Editing a minibinder against a PIN domain-containing protein

The target, a PIN domain-containing protein from Pseudomonadota (possibly one domain of it): MGLLLDTATLIWWIYDARRLPVGAIQAIKDDQRVFVSSVTAMELATKLRIGKLPQVHALVAGFAKHCAIDGFEILPLLHEHVLRGGSVPGEPRDPFDRMLAGQAIVENLSIVSPDVAFDALGARRLW

The 64-residue starting binder: MREVIDLIEELGRRIRDPDNLDLLAYLARSVADIQENPGSYTARQIREYAANMRATQLQLRAEL

Predicted starting complex, target first:
Amino acid sequence: MGLLLDTATLIWWIYDARRLPVGAIQAIKDDQRVFVSSVTAMELATKLRIGKLPQVHALVAGFAKHCAIDGFEILPLLHEHVLRGGSVPGEPRDPFDRMLAGQAIVENLSIVSPDVAFDALGARRLW
Amino acid sequence: MREVIDLIEELGRRIRDPDNLDLLAYLARSVADIQENPGSYTARQIREYAANMRATQLQLRAEL
């Protein structure tokens, strides 16, 4: 059993872990596999390019190195992941959330996220 | 952790790229957290963090 961090959780983990709930911090530190998605890399790079998150420049530039420091594994995006995420009926509409939810469901991971949208998408969520 | 700390000092003097300096700063903050909160980590976790940090630092050094 492992964890999948959403993009906000990764940002807070690196830049200000005090913003994370104690339960999320403890789960990430536990002796289990922690994944960060290739989808998160794309979301960060996209938002940096369009000027929405200038503070993540170093994280985007050294994404793999940042993940390696904490022992986070980068989870590749497979067609099964995107088909599952795109197929879930209802809200939410954000394609990044749907891709992450699909990955969490297919790979049987718990998403670490403050966003209740993942509950609606049928992913197991920890916060 | 002594090897990781020595590499932080060396790389801090040699790296000029702002993104890599920011990454090194994050690594240094992670070392400080382990040193100030050793009870929050098992010995295995500390060894794994140290190995990960050292590997990342050697990669940064090779890219200079």

The site includes a helical stretch of the target from His57 to Asp70, along with Ile14, Lys29 and Asp31. The binder meets it with its second and third helices. All structures and outcomes here come from computation, and none has been measured in an experiment. Every edit is to the binder, and each design is compared with the parent sequence, meaning the best so far.

1. Q: Loop residue Ser40 only grazes target Lys29. Is the serine 40 to aspartate variant predicted to bind more tightly than the parent sequence?

A: Yes, and the edit is carried forward. Asp40 forms a salt bridge with Lys29, as does binder Asp33. Binder Tyr49 gains contact with target Ile69 and Asp70, while binder Gln59 leaves target Lys65. Charge pairing around Lys29 probably explains the gain.

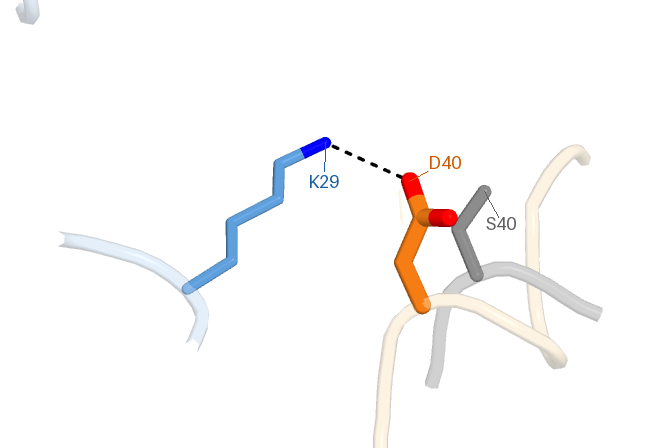
Serine 40 to aspartate beside target Lys29, with the old side chain gray, the new one orange and the target blue. Each close-up shows one of several predicted models, with close polar atoms joined by dashes; some don't hold up in repeat predictions, and the text doesn't count them.

2. Q: Binder Asp19 hydrogen-bonds to target His57, Tyr49 does so to target Asp70, and Thr56 rests on target Lys65 and Ile69. Would aspartate 19 to threonine, tyrosine 49 to valine and threonine 56 to arginine be a gain or a loss?

A: A large predicted loss. The binder cannot be placed reliably. Arginine may be repelled by Lys65, but no edit is tested alone.

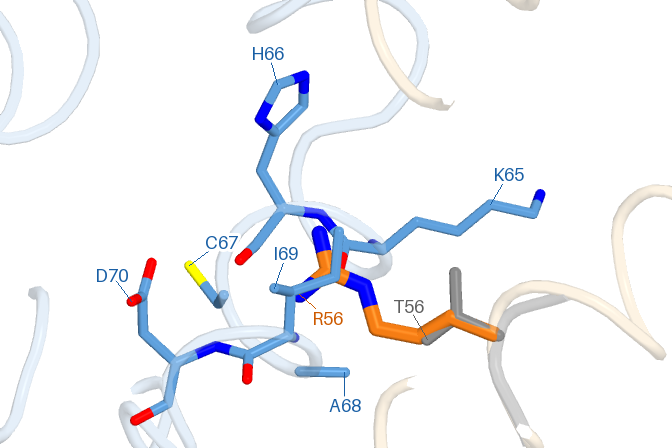
Threonine 56 to arginine, overlaid on the parent pose near target Lys65 and Ile69.

3. Q: Binder Asp40 and Glu63 form salt bridges with target Lys29 and Lys65 respectively, and Thr56 touches target Lys65 and Ile69. Could you say whether aspartate 40 to arginine, threonine 56 to valine and glutamate 63 to alanine are favourable together?

A: No, the prediction is strongly unfavourable. The new contacts are uncertain, though removing both acidic partners of those lysines is a plausible cause.

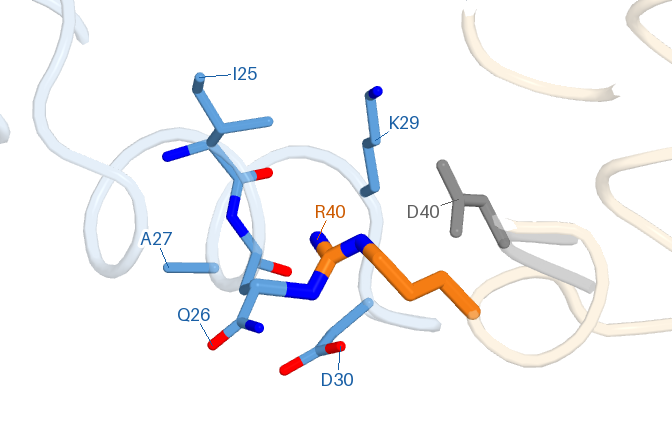
Aspartate 40 to arginine near target Lys29 and Asp30.

4. Q: Binder Leu23 lies against target Lys65, His66 and Ile69, Gln45 hydrogen-bonds to the target's Lys29 backbone, and Leu60 touches Lys65. How should a design with leucine 23 to glutamine, glutamine 45 to glutamate and leucine 60 to tyrosine rank?

A: Far below the parent sequence in predicted binding. No dependable complex emerges. Glutamine may weaken nonpolar packing, and glutamate may repel target Asp31.

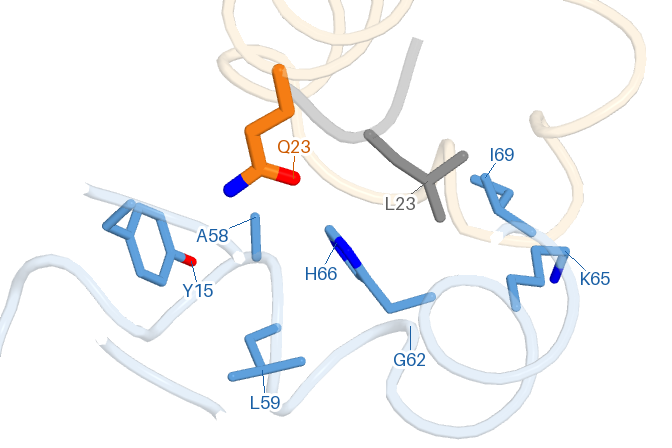
Leucine 23 to glutamine, overlaid on the parent pose near target Lys65, His66 and Ile69.

5. Q: In the binder's third helix, Gln45 and Asn52 hydrogen-bond to the target backbone at Lys29 and Ala68 respectively, and Thr56 meets target Lys65 and Ile69. Do glutamine 45 to histidine, asparagine 52 to leucine and threonine 56 to arginine tighten binding?

A: No; predicted binding is much weaker. The binder's placement is unresolved. Lost hydrogen bonds or a bulky cation beside Lys65 could be responsible.

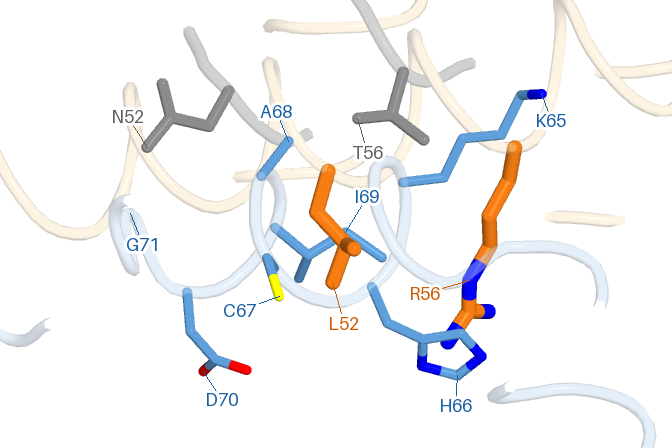
Asparagine 52 to leucine and threonine 56 to arginine, overlaid on the parent pose near target Lys65, Ala68 and Ile69.

6. Q: Binder Leu23 contacts target Lys65, His66 and Ile69, while Asp40 pairs with target Lys29 and Tyr41 brushes it. Would leucine 23 to threonine, aspartate 40 to glutamate and tyrosine 41 to glutamate be a gain or a loss?

A: A large computed loss, with no trustworthy arrangement of the two chains. Threonine may be too short to replace leucine, although the loop edits could also contribute.

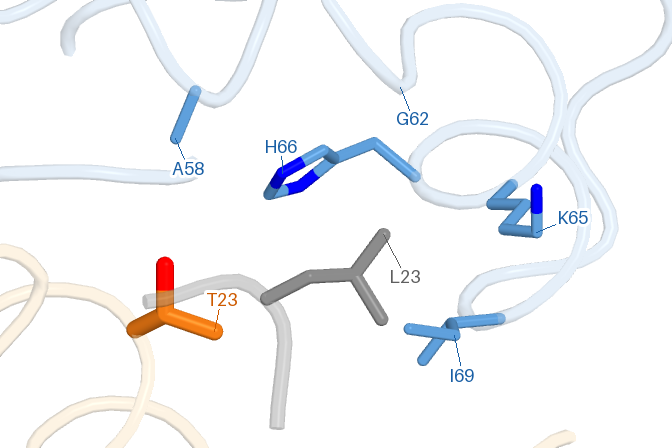
Leucine 23 to threonine, overlaid on the parent pose near target Lys65, His66 and Ile69.

7. Q: Asp22, in the binder's second helix, sits against target Ala58. Is aspartate 22 to phenylalanine a favourable edit?

A: No, it is predicted to be very unfavourable. This edit alone leaves the binder without a clear docking position, suggesting that a large nonpolar ring fits poorly where the small acid sits.

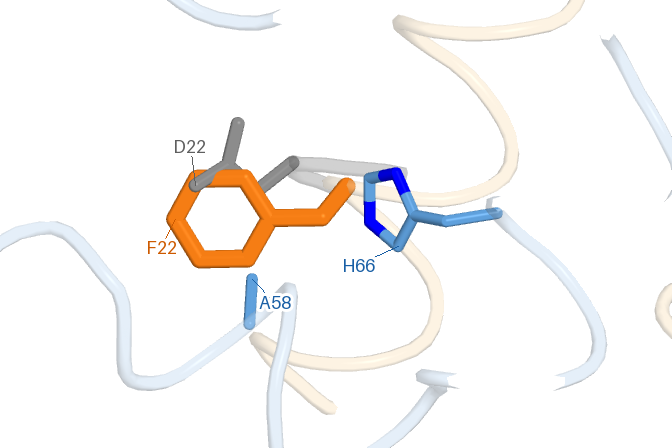
Aspartate 22 to phenylalanine, overlaid on the parent pose near target Ala58 and His66.

8. Q: Binder Asp22 touches target Ala58, Leu23 and Tyr49 both reach target Ile69, and Tyr49 hydrogen-bonds to target Asp70. Where does a design with aspartate 22 to valine, leucine 23 to aspartate and tyrosine 49 to alanine rank?

A: Far below the parent sequence in modelled binding. Its contacts cannot be assigned. Burying a charge in place of Leu23 is one possible cost.

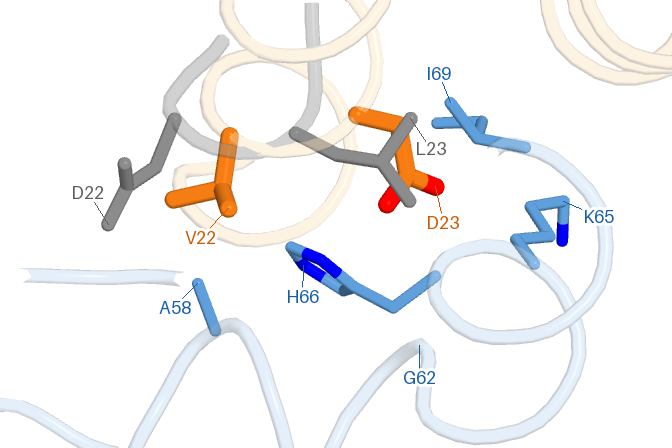
Leucine 23 to aspartate and aspartate 22 to valine, overlaid on the parent pose near target Ala58, His66 and Ile69.

9. Q: Along the binder's second helix, Asp19 hydrogen-bonds to target His57, Asp22 meets target Ala58, and Arg29 skims target Ile14. Do aspartate 19 to asparagine, aspartate 22 to glutamine and arginine 29 to glutamate give tighter binding?

A: No; binding is expected to be far weaker. No reliable pose is found. Neutral amides may be poor substitutes for the acids, but the charge reversal at position 29 could matter as much.

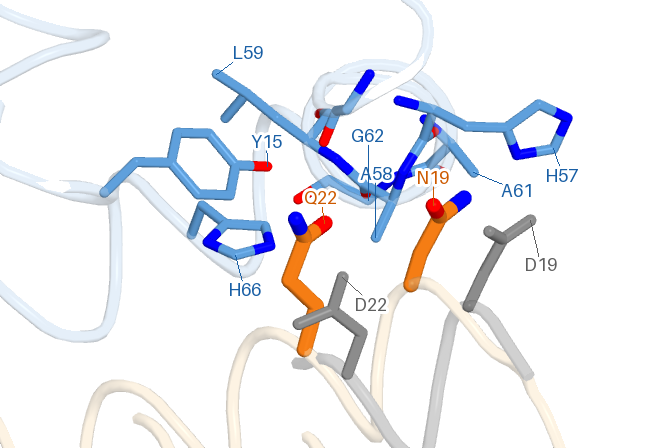
Aspartate 19 to asparagine and aspartate 22 to glutamine, overlaid on the parent pose near target Tyr15, His57 and Ala58.

10. Q: Tyr26, in the binder's second helix, hydrogen-bonds to target Trp13 and Asp70 and lies against target Ile14, His66 and Ile69. Would tyrosine 26 to histidine be a gain or a loss?

A: A predicted gain, and this design becomes the parent sequence. His26 still touches Ile14, His66 and Ile69, and hydrogen-bonds to His66 and Asp70. Binder Asp22 gains a hydrogen bond to target Tyr15, and binder Ser30 one to Asp70, while binder Asp19 and Tyr49 lose some contacts. The smaller polar ring may let the helix settle more snugly.

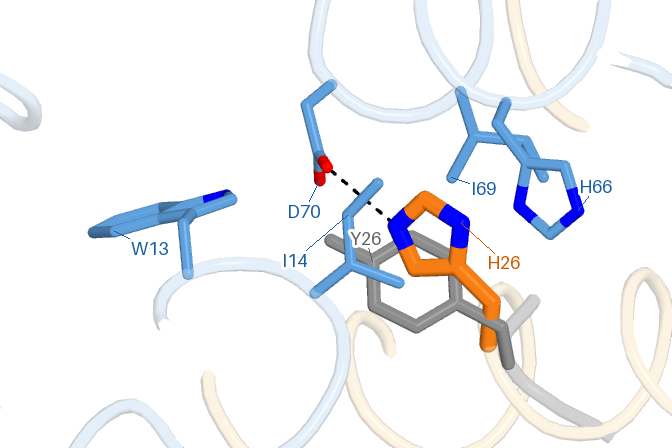
Tyrosine 26 to histidine among target Trp13, Ile14, His66, Ile69 and Asp70.

11. Q: Binder Asp19 hydrogen-bonds to target His57, Asn52 now only grazes the target around Ile69, and Gln59 again touches target Lys65. Could you say whether aspartate 19 to tryptophan, asparagine 52 to glycine and glutamine 59 to tyrosine are favourable?

A: No, together they are computed to be highly unfavourable. The interface is undefined. Tryptophan may crowd His57, and glycine may destabilize the third helix.

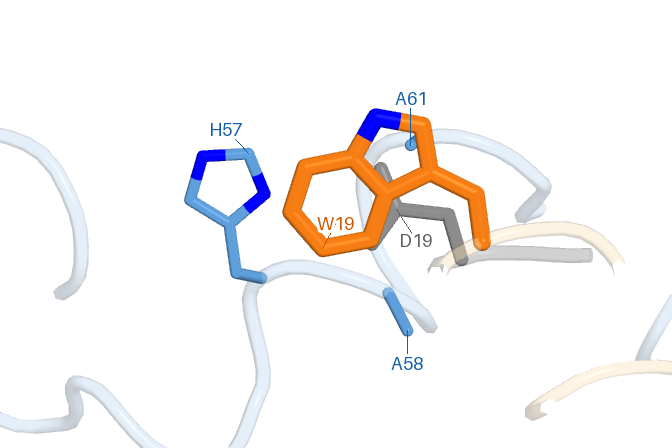
Aspartate 19 to tryptophan near target His57, Ala58 and Ala61.

12. Q: Binder Thr56 rests on target Lys65 and Ile69. How should the threonine 56 to tyrosine variant rank against the parent sequence?

A: Far below it in predicted binding. Tyr56 touches Lys65 and target Ala68 but misses Ile69, and binder Gln59 loses its contact with Lys65. The ring is probably too large to fit against Ile69.

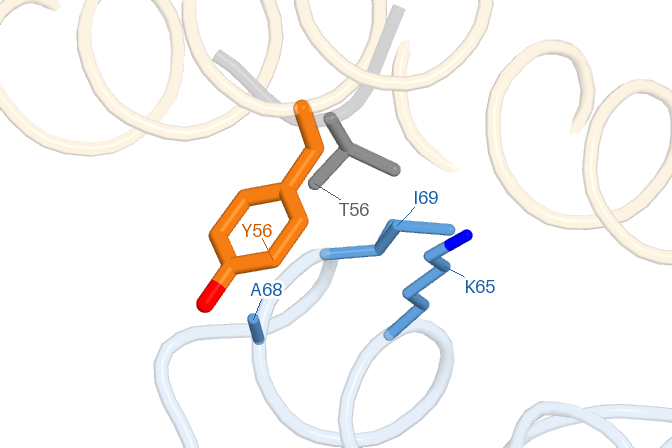
Threonine 56 to tyrosine near target Lys65, Ala68 and Ile69.

13. Q: Leu60, late in the binder's third helix, makes only glancing contact with target Lys65. Does the leucine 60 to aspartate variant bind more tightly?

A: No; modelled binding is much weaker. No convincing complex forms, despite the possible charge pair. So slight a contact does not explain the loss, though aspartate's low helix propensity might contribute.

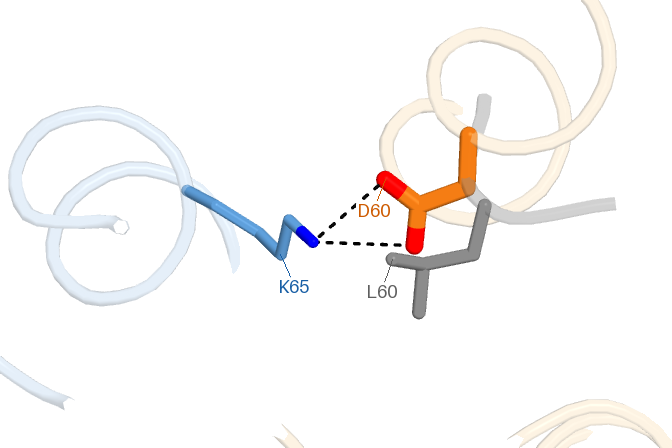
Leucine 60 to aspartate near target Lys65.

14. Q: At that same light contact with target Lys65, would leucine 60 to lysine be a gain or a loss?

A: A large predicted loss, again with an uncertain pose. Both charges fail, and lysine suits helices well, so leucine's nonpolar character may be what counts, perhaps by supporting the binder's own fold.

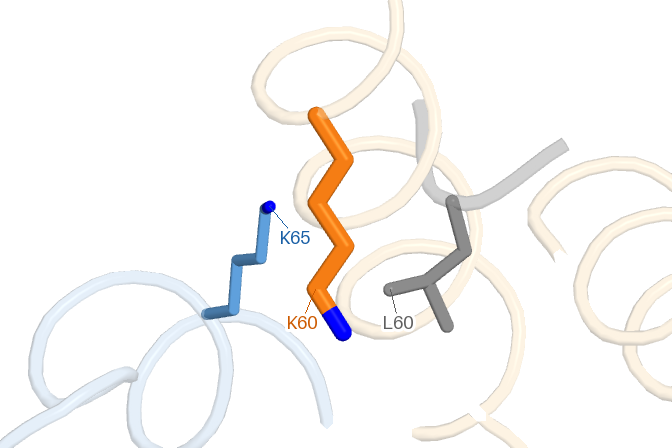
Leucine 60 to lysine, overlaid on the parent pose near target Lys65.

15. Q: Binder Leu27 touches target Ile69, Tyr49 lies against target Asp70, and Thr56 meets target Lys65 and Ile69. Are leucine 27 to isoleucine, tyrosine 49 to lysine and threonine 56 to valine favourable together?

A: Yes, the prediction is favourable, and all three are carried forward. Ile27 and Val56 keep their predecessors' contacts, while Lys49 only brushes Ile69 and Asp70. Binder Asp22 gains a hydrogen bond to target His66, but binder Leu23 leaves Ile69 and Ser30 loses its bond to Asp70. Valine, shaped like threonine but nonpolar, may suit Ile69 better, although no single edit can take the credit.

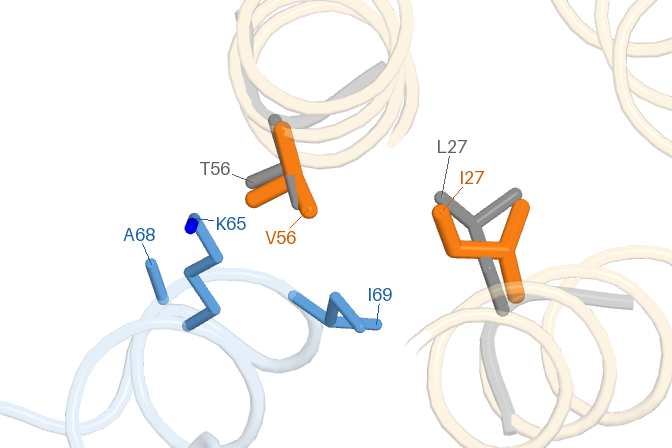
Threonine 56 to valine and leucine 27 to isoleucine near target Lys65, Ala68 and Ile69.

16. Q: Binder Arg29 now hydrogen-bonds to the target's Ile14 backbone, Tyr41 leans on target Lys29, and Val56 meets target Lys65 and Ile69. How should a design with arginine 29 to leucine, tyrosine 41 to alanine and valine 56 to alanine rank?

A: Far below the parent sequence in computed binding. Its docking is unreliable. Leucine's side chain cannot hydrogen-bond, and the alanines probably leave gaps.

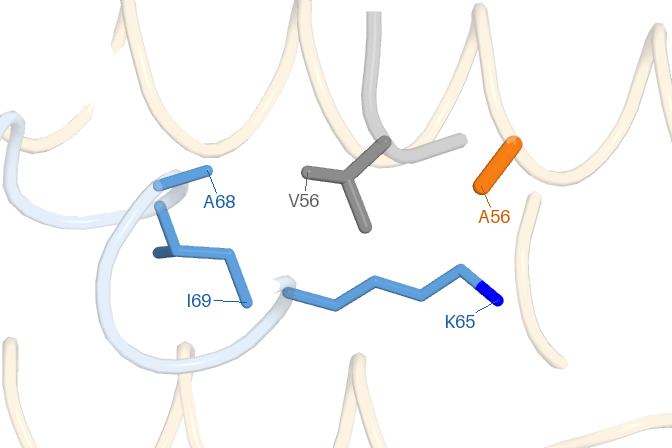
Valine 56 to alanine, overlaid on the parent pose near target Lys65, Ala68 and Ile69.

17. Q: Binder Ile27 and Val56 both touch target Ile69, and Asp40 pairs with target Lys29. Do isoleucine 27 to aspartate, aspartate 40 to tyrosine and valine 56 to alanine tighten binding?

A: No; predicted binding is far weaker, with no well-defined placement. The likely costs are poorer nonpolar cover for Ile69 and a lost salt bridge.

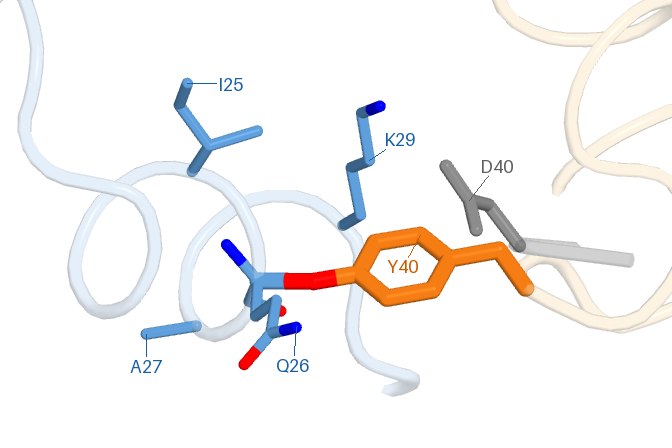
Aspartate 40 to tyrosine near target Gln26 and Lys29.

The best overall is design 15, which ranks far above the start in predicted binding: MREVIDLIEELGRRIRDPDNLDLLAHIARSVADIQENPGDYTARQIREKAANMRAVQLQLRAEL

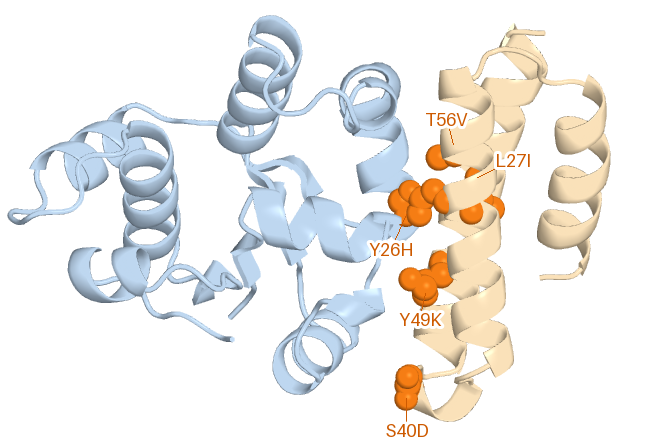
The final complex, with the target pale blue, the binder pale orange and side chains that differ from the start as orange spheres.

Along the binder's second helix, the predictions favor compact polar residues beside aliphatic ones. Asp19 hydrogen-bonds to target His57, Asp22 to target Tyr15 and His66, and His26 to target His66 and Asp70. Leu23 covers target Lys65 and His66, Ile27 covers target Ile69, and the longer Arg29 reaches the target's Ile14 backbone.

They also favor acids facing the target's lysines: binder Asp33 and Asp40 at Lys29, and Glu63 at Lys65. Binder Arg44 pairs with target Asp31, Gln45 holds the Lys29 backbone, and a small branched residue at position 56 fits against Lys65 and Ile69. Of the retained edits, only those giving Asp40 and His26 are tested alone.

The clearest things to avoid are phenylalanine at binder position 22, tyrosine at 56 and either charge at 60. Polar replacements at 23 or 27, other residues at 19, and alanine or arginine at 56 also fare badly in the predictions, but only alongside other edits, so those warnings are less certain.